The target is a peptidase inhibitor family I36 protein from Streptomyces sp. DSM 40971.

Target sequence: MNVLRNRKAATSALAALALAAAGALAGASPAAAASFENCDYGRVCLYPDSDGNGYPLQLGQCGWTHLTGWENTISSVKTHGNAVTLHDAWGDTVGHVGAWTQTNLSWAENDRAWSAYVHCP

Starting minibinder sequence: QRKKRKYNLVIVDPDENKYYLINGIYYEDDDTVEITVEQATDKNGKEIEVDEKIKEKLKEKFKEFVKKLQ

Modelled complex:
Amino acid sequence: MNVLRNRKAATSALAALALAAAGALAGASPAAAASFENCDYGRVCLYPDSDGNGYPLQLGQCGWTHLTGWENTISSVKTHGNAVTLHDAWGDTVGHVGAWTQTNLSWAENDRAWSAYVHCP
Amino acid sequence: QRKKRKYNLVIVDPDENKYYLINGIYYEDDDTVEITVEQATDKNGKEIEVDEKIKEKLKEKFKEFVKKLQ
């Protein structure tokens, strides 16, 4: 019955949660990001490096976003909610990432993404 | 009927390695724009303050983008 560690970790963390954690979480950022971090709930996150490394663009709006200046930069994607479809400069689909997914893009997909379409319900 | 077009756009400042995610509206009838800066960071995730000068420049870039789509 005492699965407190888990909840407490969530919770427990020693309730650190409430608490200090709120402040600490806001204030403390490690220098080196681990994979697929910095992607808020409900966002589609486009990472410059494979395996969710680097700081992502966090798309929060439904529909089209034009990725000017990022055309051959995106290497991995995390959908922390809605699915996303990547398109080339002519509007043709080059890749699709389903909802709630973390994945690398193939080199062909990465090389050609000019816009992203976030699929909201 | 007044026409307006909504676009989400990434603008890059390569000189300072800065990234701006813009939500913008273009009004065709009077050639004006409105923008909201959804994300402004460098490549390492450090937040960038968007002052009045930067916002005006972003508006210009947004309008240029929209015009090229026409």

The complexes described here are computer models, and every binding outcome is a prediction drawn from them rather than a measurement.

## Candidate 1

Q: The starting binder has no reliable placement on the target, so its contacts are unknown. What happens with V12S, Y19A and E38W, one in each of its three strands?

A: The candidate ranks worse than the start, which remains the current lead. Its placement is still uncertain, so no contacts can explain the drop.

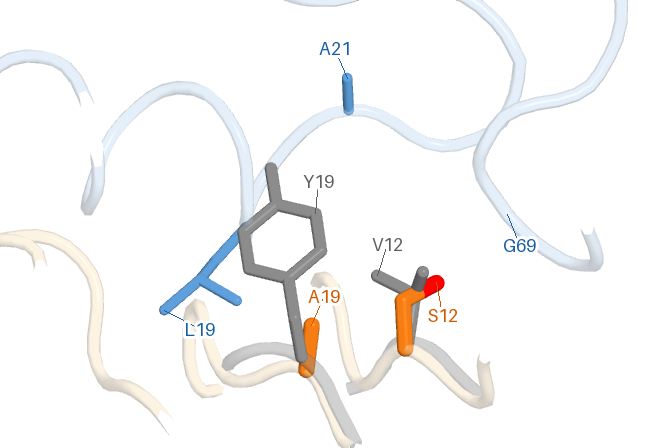
V12S and Y19A near target L19, A21 and G69, with old side chains gray, new ones orange and target residues blue. Dashes in these pictures mark polar contacts in a single prediction; only those that persist from model to model count as bonds in the text.

## Candidate 2

Q: V10H and L21K put polar side chains in place of hydrophobic ones in the binder's first and second strands. How does this compare with the start?

A: It scores below the start and is dropped. Losing nonpolar surface might matter, but the model offers no dependable interface to check.

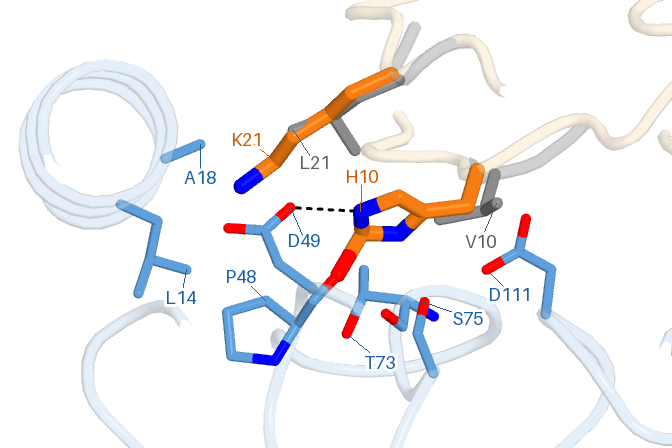
V10H and L21K, with target residues including P48, D49 and T73.

## Candidate 3

Q: What about N8I and V12T in the binder's first strand, together with E38Y in its third?

A: The combination is computed to be unfavorable, and the start is kept. The binder still finds no settled position, leaving the cause unknown.

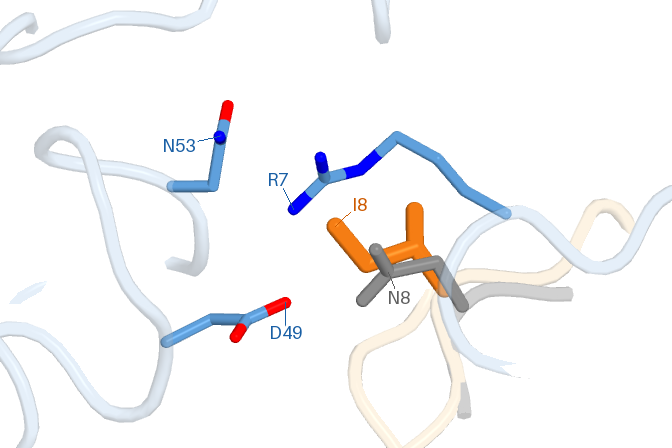
N8I with target R7, D49 and N53.

## Candidate 4

Q: N8Q lengthens an amide in the binder's first strand, and E38S removes a charge from its third. Where does this candidate land?

A: It ranks worse, again without a trustworthy placement to interpret. The start remains the current lead.

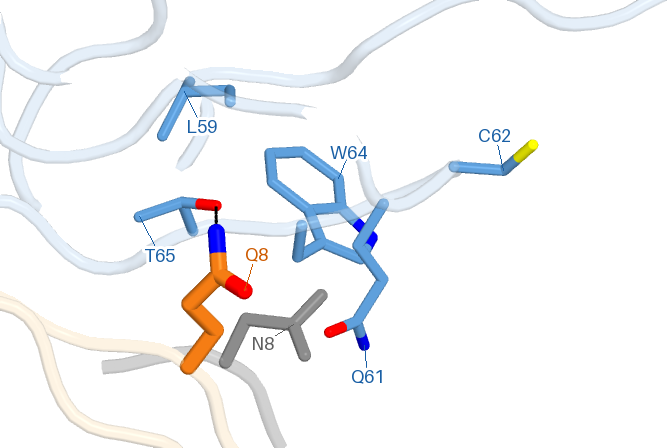
N8Q with target residues including Q61, W64 and T65.

## Candidate 5

Q: Y7H shrinks a ring in the binder's first strand, while K61E reverses a charge on its helix. Neither old residue has known contacts. What follows?

A: This candidate ranks better and becomes the current lead. The binder now has a credible placement, with H7 grazing target H66 and E61 making no consistent contact. Such sparse contacts neither explain the gain nor single out one mutation.

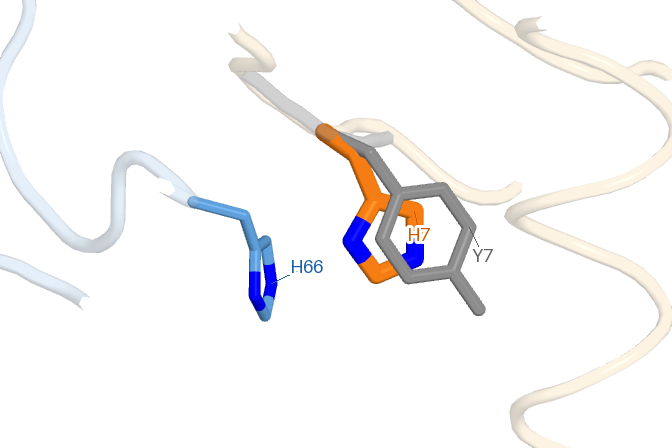
Y7H beside target H66.

## Candidate 6

Q: Binder I22, in the second strand, has no lasting contact with the target. What does I22A do?

A: It scores above the current lead and is carried forward. A22 makes no lasting contact either, but its surroundings shift. Binder N8 and V10 gain backbone-to-backbone hydrogen bonds with target W64 and T68, respectively, and binder H7 rests against W64.

An earlier hydrogen bond from N8 to the W64 backbone disappears, as does the packing of binder Y19 on target W70 and binder L21 on target L59. The smaller side chain may act indirectly, letting the first strand pair more fully with the target's strand.

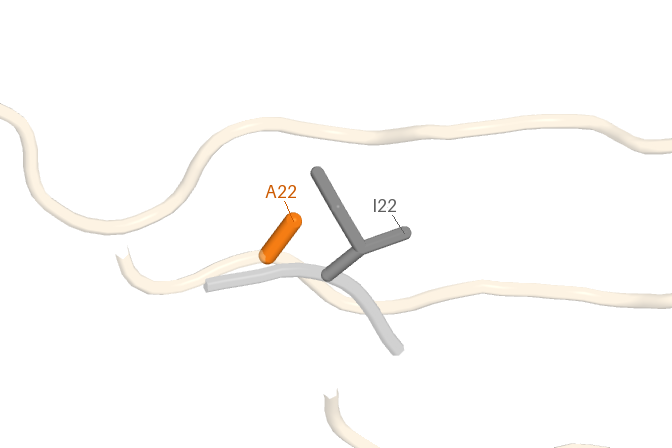
I22A, with no target residue near enough to show.

## Candidate 7

Q: Binder Y19, in the second strand, lies against target P48 and L57, while loop residue D42 has no regular partner. How do Y19N and D42T fare?

A: They rank far worse and are discarded. The placement becomes unreliable. Asparagine probably cannot cover the nonpolar proline and leucine as an aromatic ring does, though D42T may contribute.

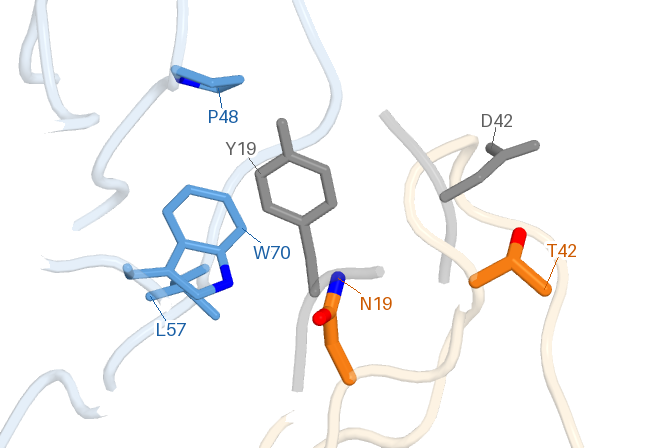
Y19N and D42T, with target P48, L57 and W70.

## Candidate 8

Q: Binder V12 pairs its backbone with target T68 and nestles against target W70 and T73. What is the effect of V12F?

A: The mutation is computed to be strongly unfavorable, so the current lead stands. No dependable pose survives. With the backbone held close to the target, there is probably too little room for a phenyl ring.

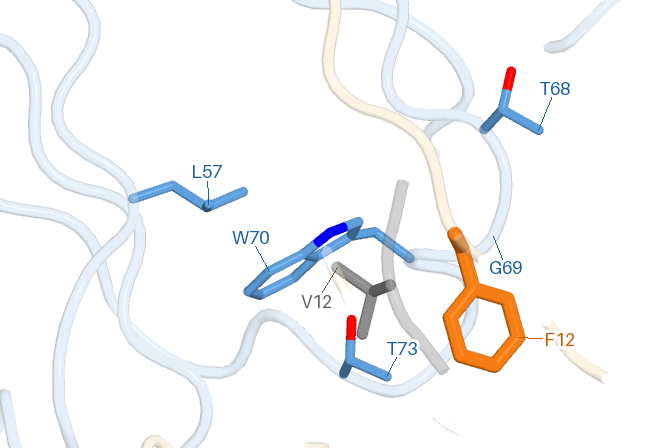
V12F among target L57, T68, G69, W70 and T73.

## Candidate 9

Q: On the binder's helix, K68 leans against target W114. What comes of K68R?

A: It ranks about level with the current lead, and lysine is retained. Arginine keeps the W114 contact, touches target A89 and hydrogen-bonds to its backbone. These additions bring no clear predicted benefit, suggesting that either long, positive side chain serves here.

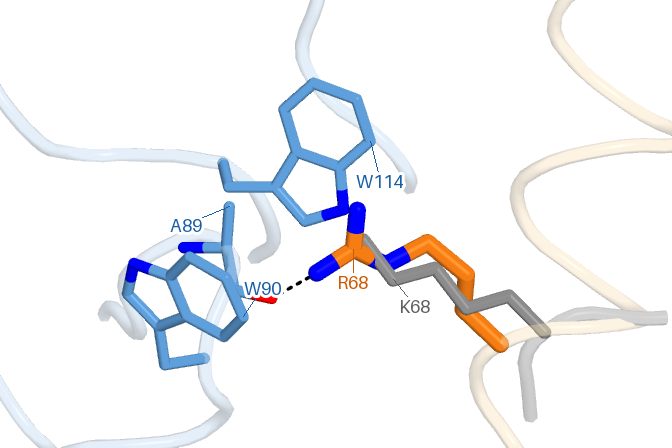
K68R with target A89, W90 and W114.

## Candidate 10

Q: Binder K6, in the first strand, brushes target Q61, and helix residue E61 now sits against target T68. What if K6E and E61K reverse both charges?

A: The candidate scores far below the current lead and is set aside. The model no longer places the binder with confidence. Restoring the starting lysine at 61 is the likelier cause, given that position's closer contact, but the mutations are not separated.

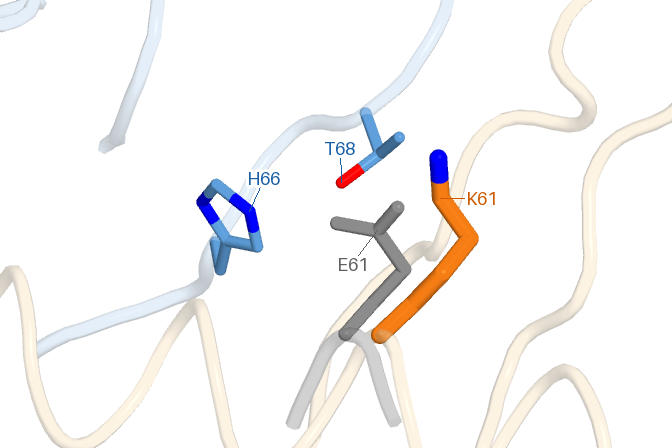
E61K with target H66 and T68.

## Candidate 11

Q: Binder N23, in the second strand, lightly touches target Q61, and loop residue G45 skims target Y55. How does the design respond to N23D and G45S?

A: It ranks far worse and loses its defined placement, so neither mutation is kept. Such faint contacts explain little. The loop may need glycine's flexibility, or the added charge may be poorly tolerated.

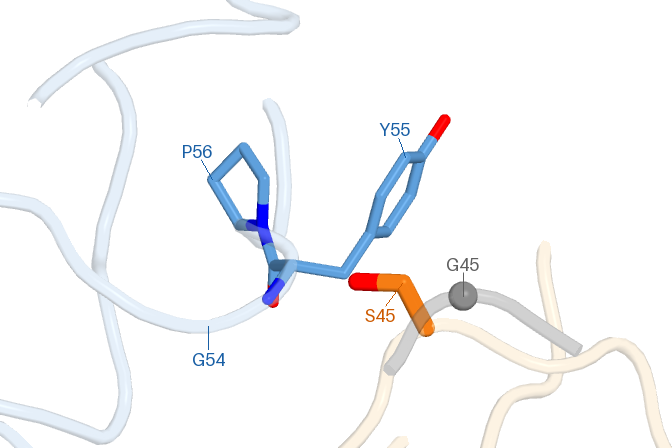
G45S near target G54, Y55 and P56.

## Candidate 12

Q: V12A trims the binder residue that touches target W70 and T73 and pairs with the T68 backbone. L58R replaces a helix residue that has no stable target contact. What is the result?

A: The pair ranks far better and becomes the current lead. A12 gives up W70 but keeps T73 and the backbone bond. R58 lies against target T68 and hydrogen-bonds to it, while binder E61 gains a hydrogen bond to T68 and packing on target H66. Binder N8 swaps packing for a hydrogen bond with target Q61, and binder H7 and N8 lose their contacts with target W64.

Arginine's reach and hydrogen-bond donors plausibly suit the threonine, and alanine may ease a tight fit. Neither can be credited alone. Small size at 12 is also no guarantee, since serine and threonine appeared there in earlier losing combinations.

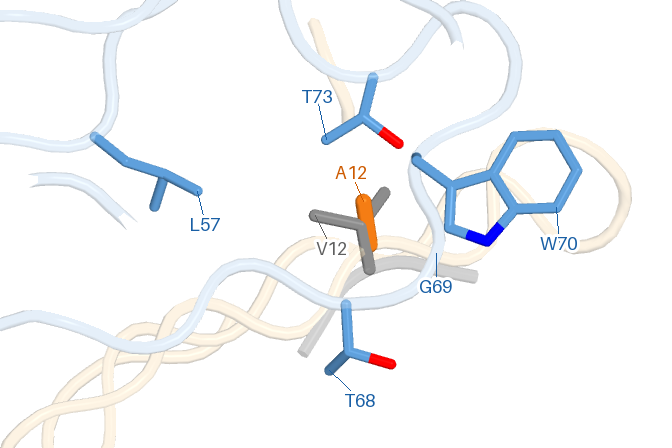
V12A among target L57, T68, G69, W70 and T73.

## Candidate 13

Q: Binder R58 hydrogen-bonds to target T68. Binder E61 bonds to target H66, T68 and W114 and lies against both rings. What happens when R58L and E61K restore the starting residues?

A: The change is computed to be highly unfavorable and is not adopted. Neither L58 nor K61 holds a target contact. Binder F62, E64 and K68 also lose contacts with target H66, W114 and A89, respectively. New contacts from binder L21 to target L59, and binder Q39 to target P56 and L57, do not compensate.

The helix appears to lose its polar anchor. Leucine's side chain cannot hydrogen-bond, and lysine cannot accept hydrogen bonds as glutamate does.

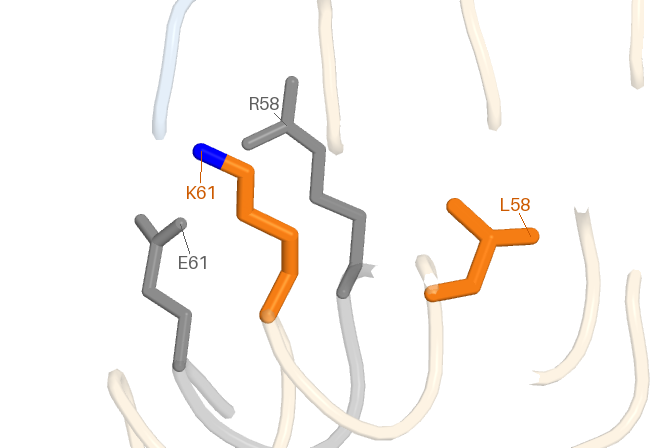
E61K and R58L, with no target residue within drawing range.

## Candidate 14

Q: Binder K18, in the second strand, makes no persistent contact with the target. How does K18T compare?

A: It scores far below the current lead, which is kept. The placement turns uncertain, and the contacts do not reveal why. An effect on the binder's own structure or charge is possible.

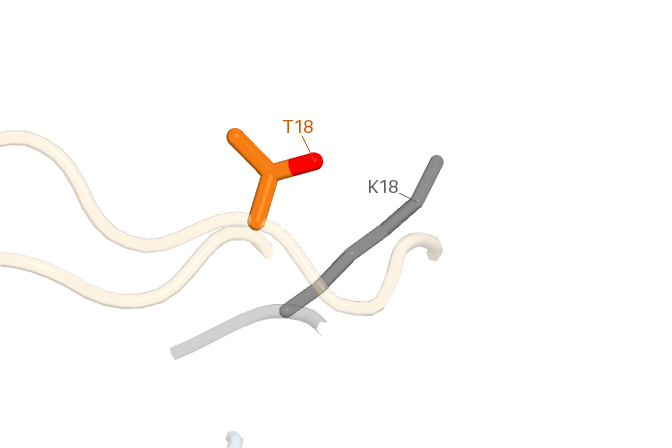
K18T, with no target residue close enough to appear.

## Candidate 15

Q: K6E in the first strand, with K55V and K57E on the helix, replaces binder lysines that have no steady partner on the current lead's target face. Where does this candidate rank?

A: It ranks better, and all three mutations are carried forward. The new residues also stay clear of the target, but binder Y19 gains packing on target T73, and binder R58 gains a hydrogen bond to the target T68 backbone.

Reduced positive charge or a subtle repositioning could be responsible. K6E is tolerated here, which adds to the suspicion that E61K caused the drop in candidate 10.

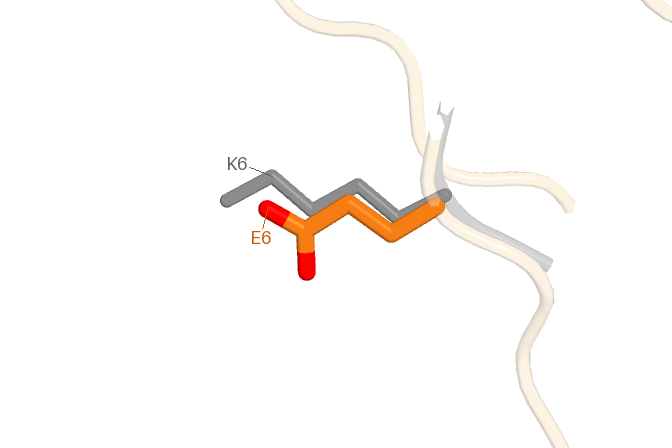
K6E, with no target residue near enough to draw.

## Candidate 16

Q: In the binder's first strand, L9 rests on target H66. V10 rests on target L67 and pairs its backbone with target H66 and T68. What do L9Y and V10F do?

A: They are computed to be very unfavorable, and the current lead stays. The binder has no convincing pose. Aromatic rings may crowd the paired strands, though either mutation could be to blame.

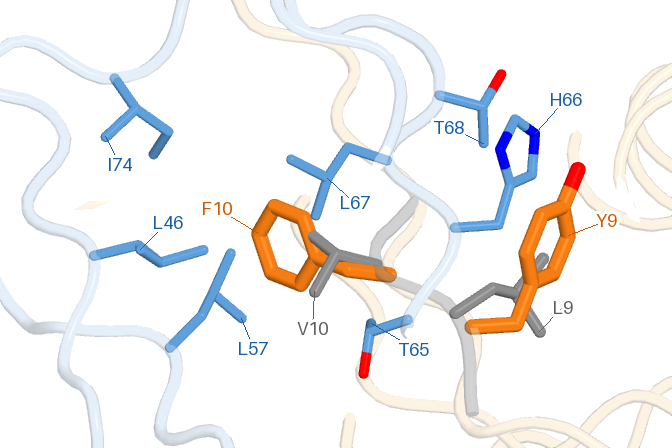
V10F and L9Y, with target residues including L57, H66, L67 and T68.

## Candidate 17

Q: Binder loop residue N44 grazes target Y55, while helix residues F62 and E64 press against target H66 and W114, respectively. How do N44L, F62I and E64K fare?

A: Together they rank far worse and are dropped. L44 still only grazes Y55, I62 touches H66 and target T68, and binder N8 gains contact with target T65. However, K64 leaves W114, binder K68 loses it too, and binder E61 loses its hydrogen bonds to T68 and W114. Disruption around the tryptophan probably matters, but no single mutation is isolated.

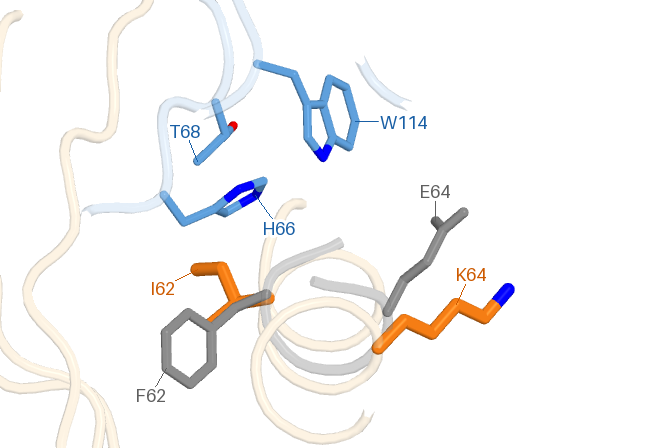
F62I and E64K with target H66, T68 and W114.

## The final design

Candidate 15 is the best overall, ranking far better than the start with a confidently modeled interface. It carries K6E, Y7H, V12A, I22A, K55V, K57E, L58R and K61E.

Final sequence: QRKKREHNLVIADPDENKYYLANGIYYEDDDTVEITVEQATDKNGKEIEVDEKIVEERKEEFKEFVKKLQ

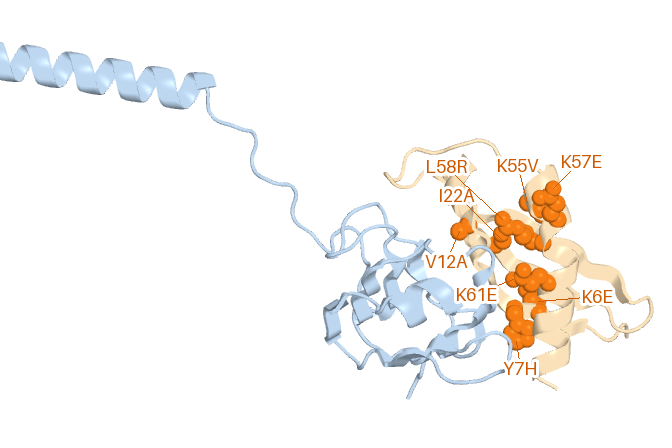
The final complex, with the target pale blue, the binder pale orange and side chains that differ from the start as orange spheres.

## What this target wants

The predictions favor a binder strand whose backbone pairs with target H66 and T68, here through N8, V10 and A12. Modest side chains suit this strand: an amide at 8 to bond with target Q61, aliphatic residues at 9 to 11, and alanine at 12. Nearby, binder Y19 and L21 cover target L57, with the tyrosine also reaching P48 and T73. Binder K43 forms a salt bridge with target D49 and a backbone bond with Y55, though it was never varied.

On the helix, the models favor arginine at 58 for target T68 and glutamate at 61 for target H66, T68 and W114. Binder F62 meets H66, while the unvaried F65 and L69 supply nonpolar cover for target W64. Binder E64 and K68 lie against W114, and arginine serves about equally at 68.

The predictions argue against an aromatic ring at binder position 12 and against threonine at 18. Judging from combined mutations, they also disfavor rings at 9 and 10, a small replacement for Y19, and lysine at 61 or 64.